Side-chain changes in a minibinder against an FeS cluster biogenesis protein

The target is an FeS cluster biogenesis domain-containing protein from Pseudomonadota.

Target sequence: MIKITDAAAAQIRAANNNPDVFEMILRVAAYQEDDGSVNYGMGFDTEREADEHLVVNGIEILIAASSTPYLQGVTLDFVEMNPGDMRFIFIPPYSAEDGPESDSEPDADATSAE

Starting minibinder sequence: NSPASRAEERLSRAQVRKMYRLARLIMKRKLRRMKREGASPANIRRARRLIRIFEDDYRAFQRARGLTHEEMLEFFIYLFELIVAVLAIP

Co-folded model of the target and the binder:
């Protein structure tokens, strides 16, 4: 099962409590590459009939069945990388030091392009 | 051929486009509500700036060619961070 830290849940809950977004649900996705590495995505979406619904740390999430095996033991966190630079990150579970370097978050130049 | 099509179903450009439309409508609704409820001019400017960045970055994403699945997923998270930032403005 995916885990969501208190910090990530608080950030998502604040947005979800906004009356302008009451129909949006967080979707979490995972994709395994041929080399065995896993990539993650997240975003607001609407429910589909085949989605798995979970409530994790008080946050309702949608997961496509194809993503479910790759989200087991993954932790979604919300961290401050630099002052004022908050980011969502996915922390994979490890039993074999399978911590891909590509999990180093989208670089700040993508999010700080203002 | 076919192996790529299953990966594309997870976070296809069509899904990103749908999310963009929904998010844009919600963020503009938020901005209008901020104005109606008397939010500060500084907060209104911040919301407008973030929405403009969101729209400009989506347009750049639409022009981008040859994106990998990883790059599309990273863009997805980036868009979500922008949405949350707009919604968090008082």
């Amino acid at each position: 099962m995916i885990k969501i830290t208190d910090a990530a849940a608080a950030q998502i809950r604040a947005a979800n409590n906004n009356p302008d977004v009451f129909e949006m649900i967080l979707r979490v996705a995972a994709y395994q590459e041929d080399d065995g590495s896993v990539n993650y995505g997240m975003g607001f979406d609407t429910e589909r009939e085949a989605d798995e619904h979970l409530v994790v740390n008080g946050i309702e999430i949608l997961i496509a069945a194809s993503s479910t095996p790759y989200l087991q033991g993954v932790t979604l966190d919300f961290v401050e990388m630099n002052p004022g630079d908050m980011r969502f990150i996915f922390i994979p579970p490890y039993s074999a030091e399978d911590g891909p370097e590509s999990d180093s978050e989208p670089d700040a130049d993508a999010t700080s392009a203002e | 051929n076919s192996p790529a099509s299953r990966a594309e179903e997870r976070l296809s450009r069509a899904q990103v486009r749908k999310m963009y439309r929904l998010a844009r409508l919600i963020m503009k609704r938020k901005l209008r509500r901020m104005k109606r409820e008397g939010a500060s001019p500084a907060n209104i400017r911040r919301a407008r700036r973030l929405i403009r960045i969101f729209e400009d970055d989506y347009r750049a994403f639409q022009r981008a060619r040859g994106l990998t699945h990883e790059e599309m997923l990273e863009f997805f998270i980036y868009l979500f961070e922008l949405i949350v930032a707009v919604l968090a403005i008082p």

All structures and effects on binding described here are computed predictions, not measurements.

The first candidate makes the change V84Q in the starting design, the initial baseline. Val84, in the binder's third helix, rests against target Gln11. Predicted binding moves downward, and valine stays. Gln84 hydrogen bonds to target Gln11 and reaches Ala15 and Phe88, but binder Phe76 loses contact with the target strand from Gly41 to Gly43. The longer, polar side chain may gain its local contacts at the expense of packing elsewhere.

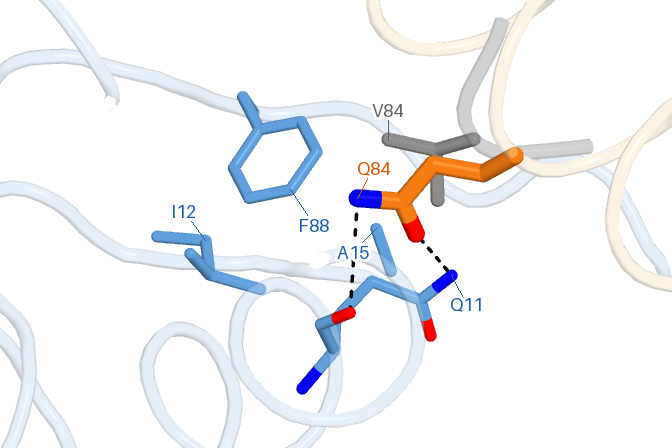
V84Q, with the old side chain in gray, the new one in orange, and target Gln11, Ile12, Ala15 and Phe88 in blue. Throughout, dashed lines are the polar contacts of just the one model drawn; the text follows the consensus of the predictions, so the two can differ.

E8R reverses a charge in the binder's first helix, where Glu8 has no lasting contact with the target. With E8R, the binder is predicted to hold the target much more firmly, and this candidate becomes the baseline. Arg8 forms a salt bridge with target Asp34, and binder Arg10 gains one with target Glu33. A positive side chain probably suits this acidic patch far better than a negative one.

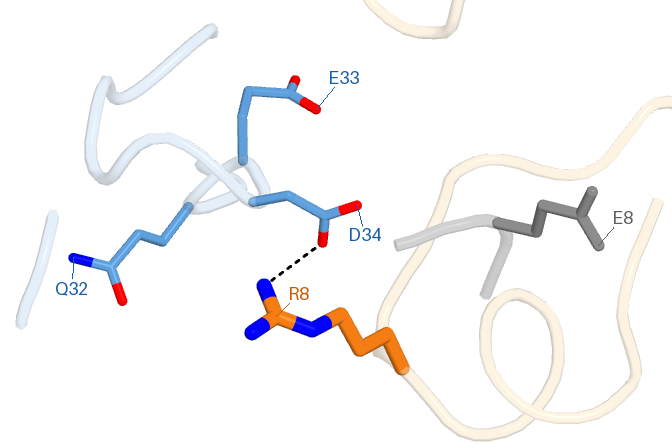
E8R near target Gln32, Glu33 and Asp34, with the old binder laid onto the new pose.

The next candidate combines E9W, M19N and L87Q. In the first helix, Glu9 touches target Tyr31 and Ser66, and Met19 touches target Gly43 and Asp45; in the third, Leu87 meets target Ala15 and Asn18. Modelled recognition of the target is about equal to that of the baseline, which is retained. Trp9 lies against target Arg27, Ala29 and Ala64, Asn19 hydrogen bonds to the backbone of target Phe44, and Gln87 makes only glancing contact. Binder Arg10 and Lys18 lose their salt bridges, so gains and losses may cancel.

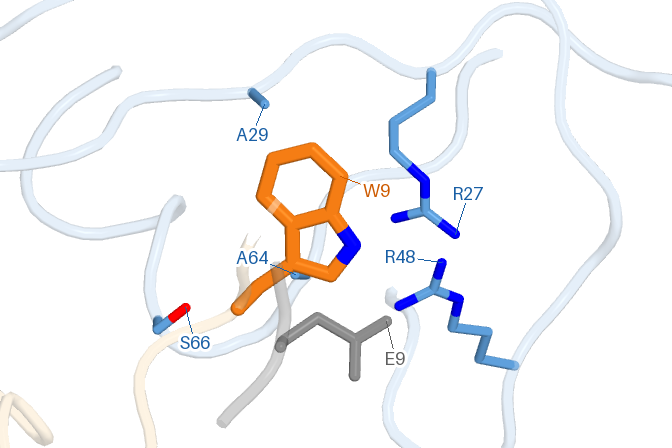
E9W near target Arg27, Ala29, Arg48, Ala64 and Ser66, with the old binder laid onto the new pose.

K18R alters a first-helix lysine that pairs with target Asp45, hydrogen bonds to Thr46 and sits near the like charge of Arg48. Introducing K18R greatly decreases predicted affinity, and the candidate is set aside. Arg18 only grazes target Thr46, and the salt bridge from binder Arg8 to target Asp34 disappears. In this sequence, keeping the charge does not seem to keep the geometry needed for pairing.

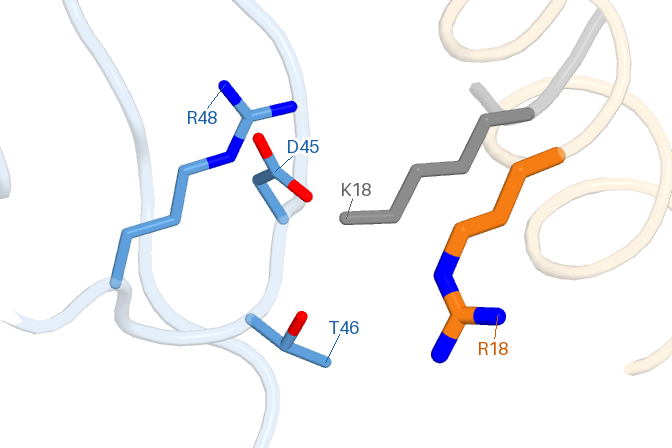
K18R beside target Asp45, Thr46 and Arg48.

S12I replaces a first-helix serine that has no stable partner on the target. The change leaves computed affinity about as it is and is not adopted. Ile12 finds no partner either, which may explain the result, although nearby contacts shift: binder Arg8 meets target Tyr31 and gives up its salt bridge with Asp34.

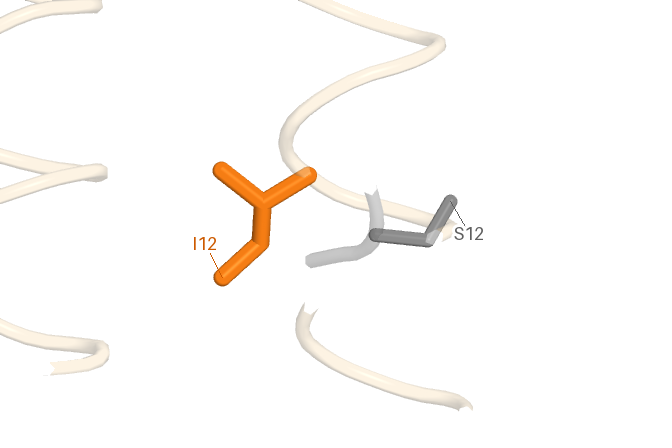
S12I, with no target residue close enough to be drawn.

S12I and K18R now appear together with I83E. In the baseline, Ser12 is unengaged, Lys18 bonds to target Asp45 and Thr46, and third-helix Ile83 leans on target Phe44. The direction of predicted binding is upward, and all three changes enter the baseline. Ile12 now packs against target Tyr31, Arg18 keeps the bonds that lysine made, and Glu83 scarcely reaches Phe44. Binder Arg8 adds a salt bridge to target Glu33, and binder Ser2 a hydrogen bond to target Asp34. Since S12I alone is neutral and K18R alone harmful, their effects appear to depend on context. I83E is not tested alone, so no single change can take the credit.

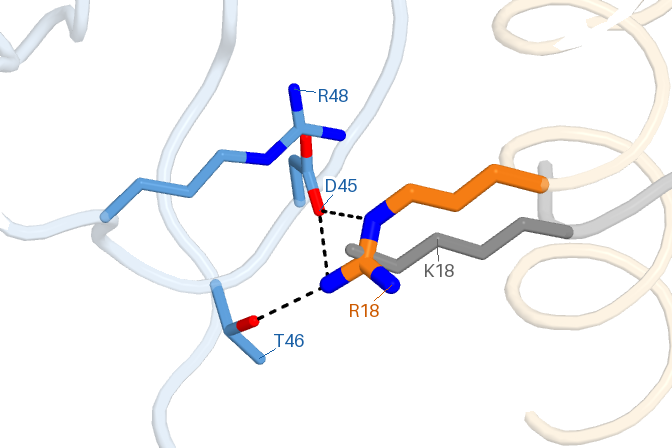
K18R in the combined candidate, beside target Asp45, Thr46 and Arg48.

L11E puts an acid in the first helix, where Leu11 just brushes target Tyr31. With L11E, the binder is expected to hold the target about as firmly, so the baseline stands. Glu11 makes fuller contact with Tyr31, perhaps offset by contacts that binder Ser2 and Arg8 lose along target Gln32 to Asp34.

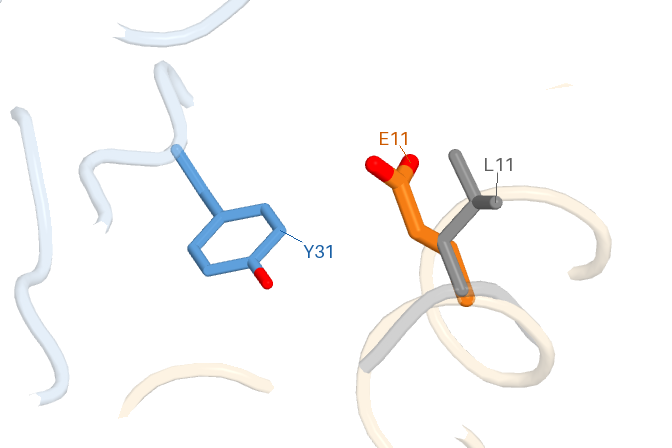
L11E beside target Tyr31.

L22R replaces a first-helix leucine lying against target Met24 and Asp45. In this variant, predicted recognition is far poorer than in the baseline, and leucine stays. Arg22 keeps both neighbors and adds a salt bridge to Asp45, while binder Arg18 loses its packing there. A plausible reading is that the arginines compete for one acid, and that a charge sits poorly beside the target's nonpolar Met24.

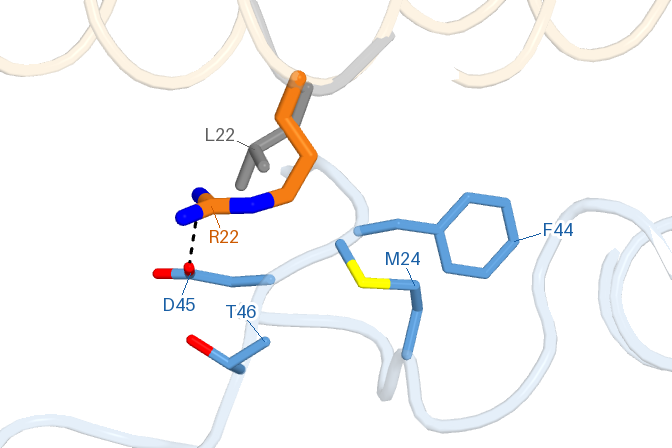
L22R among target Met24, Phe44, Asp45 and Thr46.

L11Y returns to binder Leu11 and its light touch on target Tyr31. Introducing the aromatic ring decreases modelled affinity, and the change is dropped. Tyr11 settles against Tyr31, but binder Ser2 and Arg8 again lose contacts, this time including the salt bridge to target Glu33. That loss may be what separates tyrosine from the tolerated glutamate.

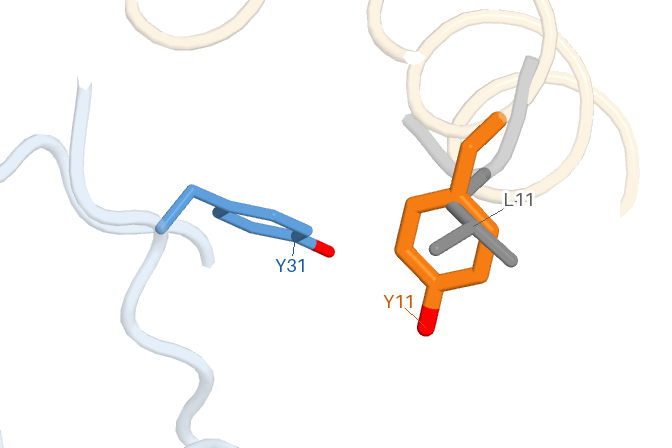
L11Y beside target Tyr31.

Another candidate joins S2R, E70N and L87S. Ser2, in the binder's opening loop, hydrogen bonds to target Asp34; in the third helix, Glu70 touches target Asn39 and Leu87 covers target Ala15, Asn18 and Val21. The combination sharply weakens predicted affinity and is not kept. Arg2 has no settled contact, Asn70 still meets Asn39, and Ser87 hydrogen bonds to Asn18 but no longer reaches Val21. The lost bond to Asp34 and the reduced nonpolar cover could both contribute.

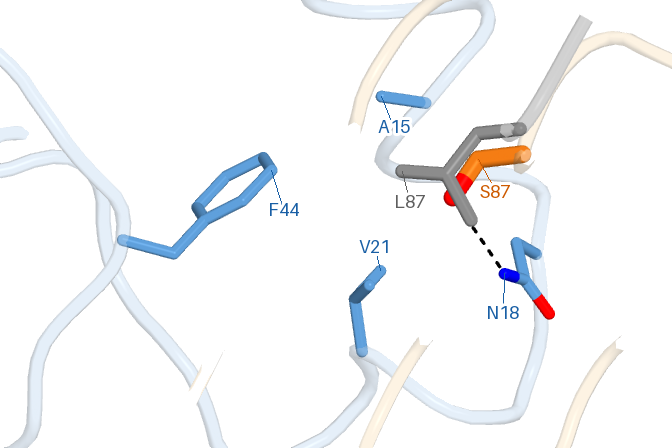
L87S near target Ala15, Asn18, Val21 and Phe44.

R18Q, R33S and F76H also come together. Binder Arg18 bonds to target Asp45 and Thr46, first-helix Arg33 engages the target loop from Asn18 to Asp20, and third-helix Phe76 rests on target Gly41 and Met42. Computed binding moves steeply downward, leaving the baseline in place. Each replacement makes only faint contact with the target. Salt bridges and aromatic packing vanish at once, so the cost cannot be assigned to one position.

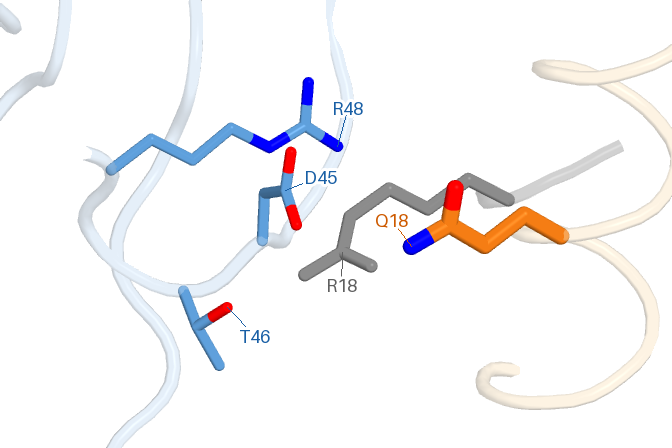
R18Q beside target Asp45, Thr46 and Arg48.

F80M changes a third-helix phenylalanine that nestles among target Leu26, Met42, Gly43, Phe44 and Phe88. With F80M, the binder is predicted to hold the target far less firmly, and phenylalanine stays. The variant cannot be placed reliably on the target, so its contacts are unknown. Methionine is nonpolar, but its flexible chain probably cannot fill this site as a broad, rigid ring does.

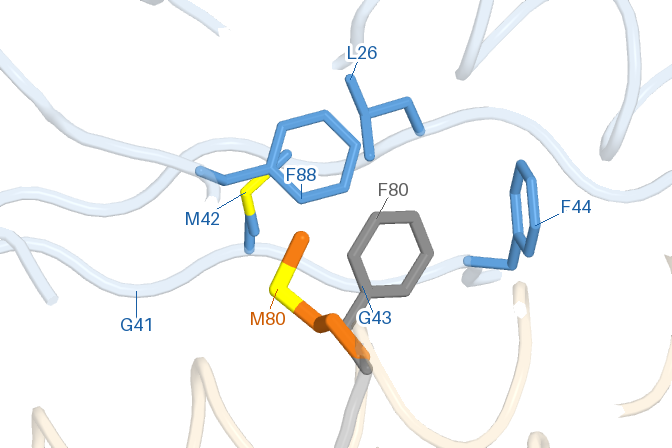
F80M laid onto the earlier design's pose, among target Leu26, Gly41, Met42, Gly43, Phe44 and Phe88.

The next candidate carries A4I, E70V and F80S. First-helix Ala4 skims target Asp34, Glu70 touches target Asn39, and Phe80 occupies the nonpolar site just described. Modelled recognition is much poorer than in the baseline, and none of the changes is kept. Again no trustworthy bound arrangement emerges. Loss of the ring is the likeliest cause, given F80M, though the other changes may contribute.

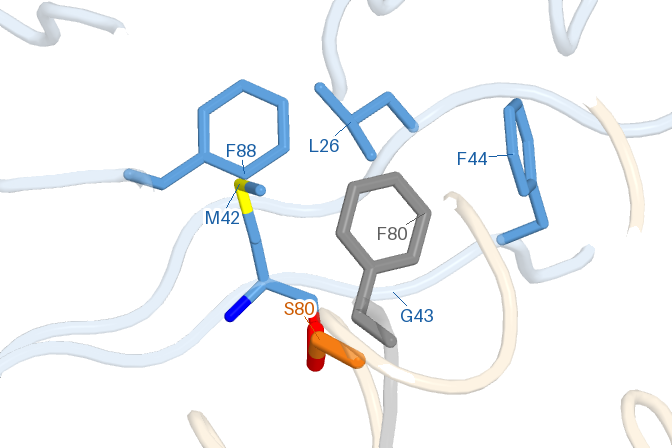
F80S with target Leu26, Met42, Gly43, Phe44 and Phe88.

E70L changes only binder Glu70, the neighbor of target Asn39. Introducing leucine leaves predicted affinity essentially unchanged, and glutamate is retained. Leu70 touches the same residue, suggesting that this contact does not need a charge.

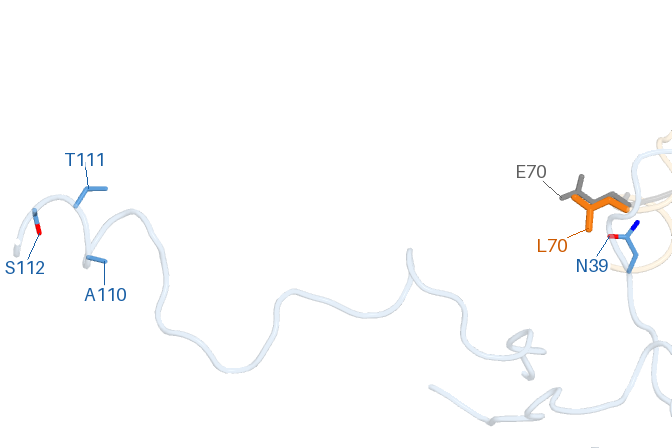
E70L with target Asn39, Ala110, Thr111 and Ser112.

M19Q, E74D and L87F form the next combination. Met19 lies on target Gly43 and Asp45, third-helix Glu74 has no regular partner, and Leu87 covers target Ala15, Asn18 and Val21. Together the changes weaken expected affinity, and the baseline stands. Gln19 adds a hydrogen bond to the backbone of target Phe44, Asp74 stays unengaged, and Phe87 keeps leucine's contacts. However, binder Ile26 loses its packing against target Asp20, Val21 and Phe44, so the cost may arise away from the changed positions.

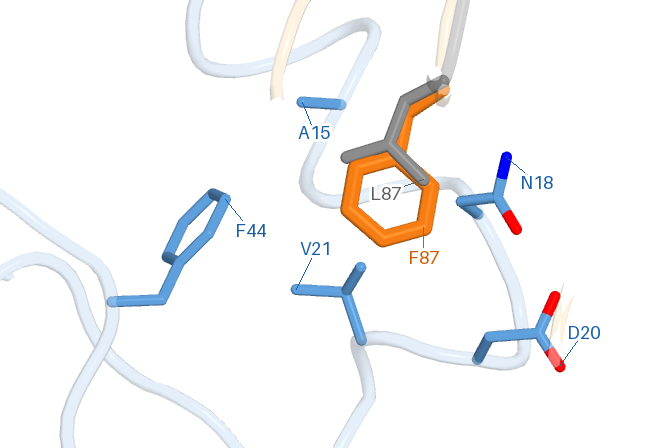
L87F near target Ala15, Asn18, Asp20, Val21 and Phe44.

Q15F replaces a first-helix glutamine that hydrogen bonds to target Arg48. Predicted binding moves upward, and Q15F joins the baseline. Phe15 spreads over target Arg27, Ala29, Gly41 and Met42. The small alanine and glycine probably leave room for a ring on the face of these strands, and the packing appears to outweigh the lost hydrogen bond.

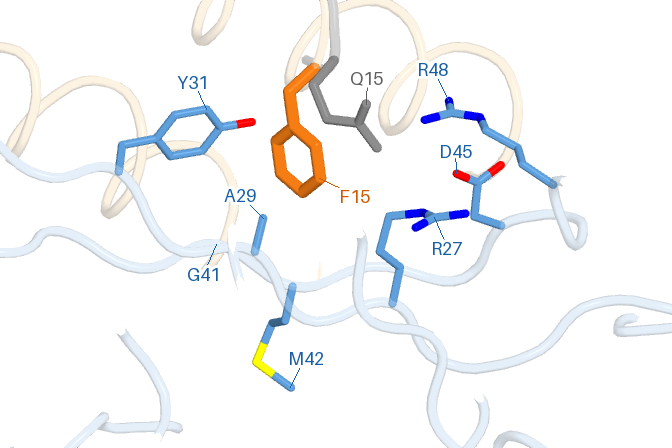
Q15F among target Arg27, Ala29, Tyr31, Gly41, Met42, Asp45 and Arg48.

F80L revisits binder Phe80, which now contacts target Met42, Gly43, Phe44 and Phe88. With leucine there, the binder is computed to hold the target much less firmly, and the change is rejected. Leu80 still touches Met42 and Gly43 but reaches neither target phenylalanine. As with methionine, nonpolar character seems insufficient without the size and shape of the ring.

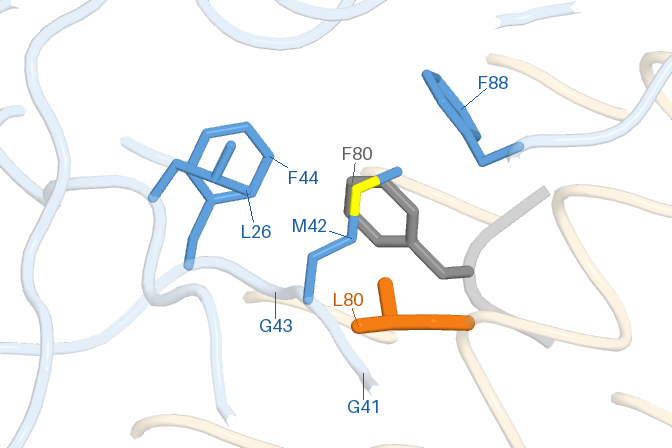
F80L among target Leu26, Gly41, Met42, Gly43, Phe44 and Phe88.

R33H alters binder Arg33, which hydrogen bonds to target Asn18, touches Pro19 and forms a salt bridge with Asp20. Predicted recognition in this variant roughly equals that of the baseline, so arginine remains. His33 keeps only marginal contact with target Asn18, while nonpolar contacts rearrange around binder Ile26 and Leu87. Either the arginine's bonds contribute little or the rearrangement compensates.

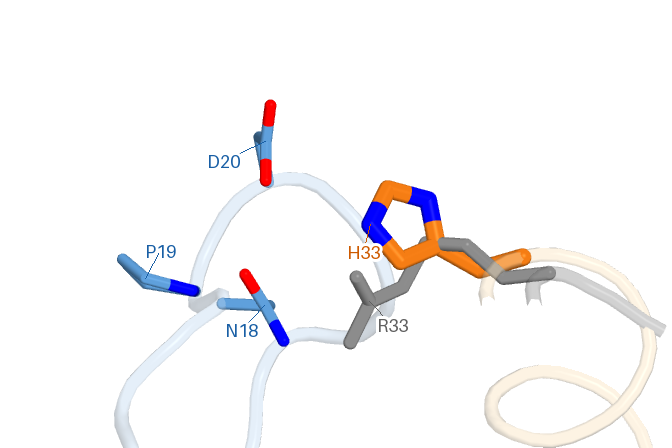
R33H beside target Asn18, Pro19 and Asp20.

The best design overall is the Q15F candidate, carrying E8R, S12I, Q15F, K18R and I83E. Its predicted binding is far better than that of the start, and its interface is modelled with confidence.

Final sequence: NSPASRARERLIRAFVRRMYRLARLIMKRKLRRMKREGASPANIRRARRLIRIFEDDYRAFQRARGLTHEEMLEFFIYLFELEVAVLAIP

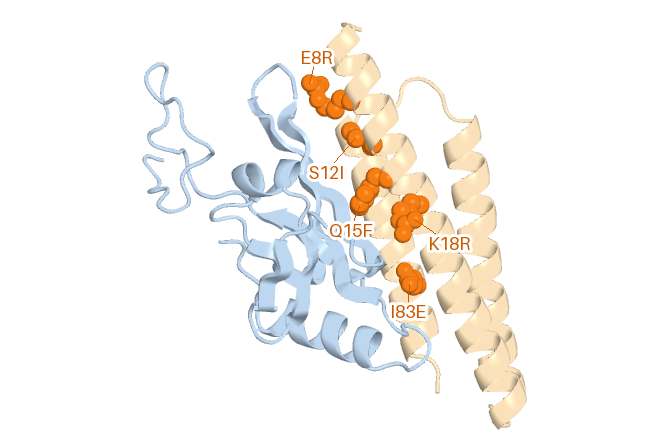
The whole final complex, with the target in pale blue, the binder in pale orange and the side chains that differ from the start as orange spheres.

The predictions favor a binder that lays aromatic rings on the target's strands. Binder Phe80, against target Met42, Gly43, Phe44 and Phe88, is the clearest requirement, since neither methionine nor leucine substitutes for it. Binder Phe15 adds a ring over target Ala29 and Gly41. Around these, the predictions prefer nonpolar Leu22 to arginine and compact Val84 to glutamine, and binder Met19, Ile26, Leu73, Ile77 and Leu87 supply further packing.

They also favor arginine at binder position 8, facing target Glu33 and Asp34. Position 18 offers a positive side chain to target Asp45, although arginine there is favored only in the company of Ile12 and Glu83. Binder positions 33 and 70 look more permissive, accepting histidine and leucine respectively, while position 11 accepts glutamate but not tyrosine. The changes to avoid are those that remove the ring at position 80, crowd another positive charge against target Asp45, or gain a local hydrogen bond while loosening nonpolar packing elsewhere.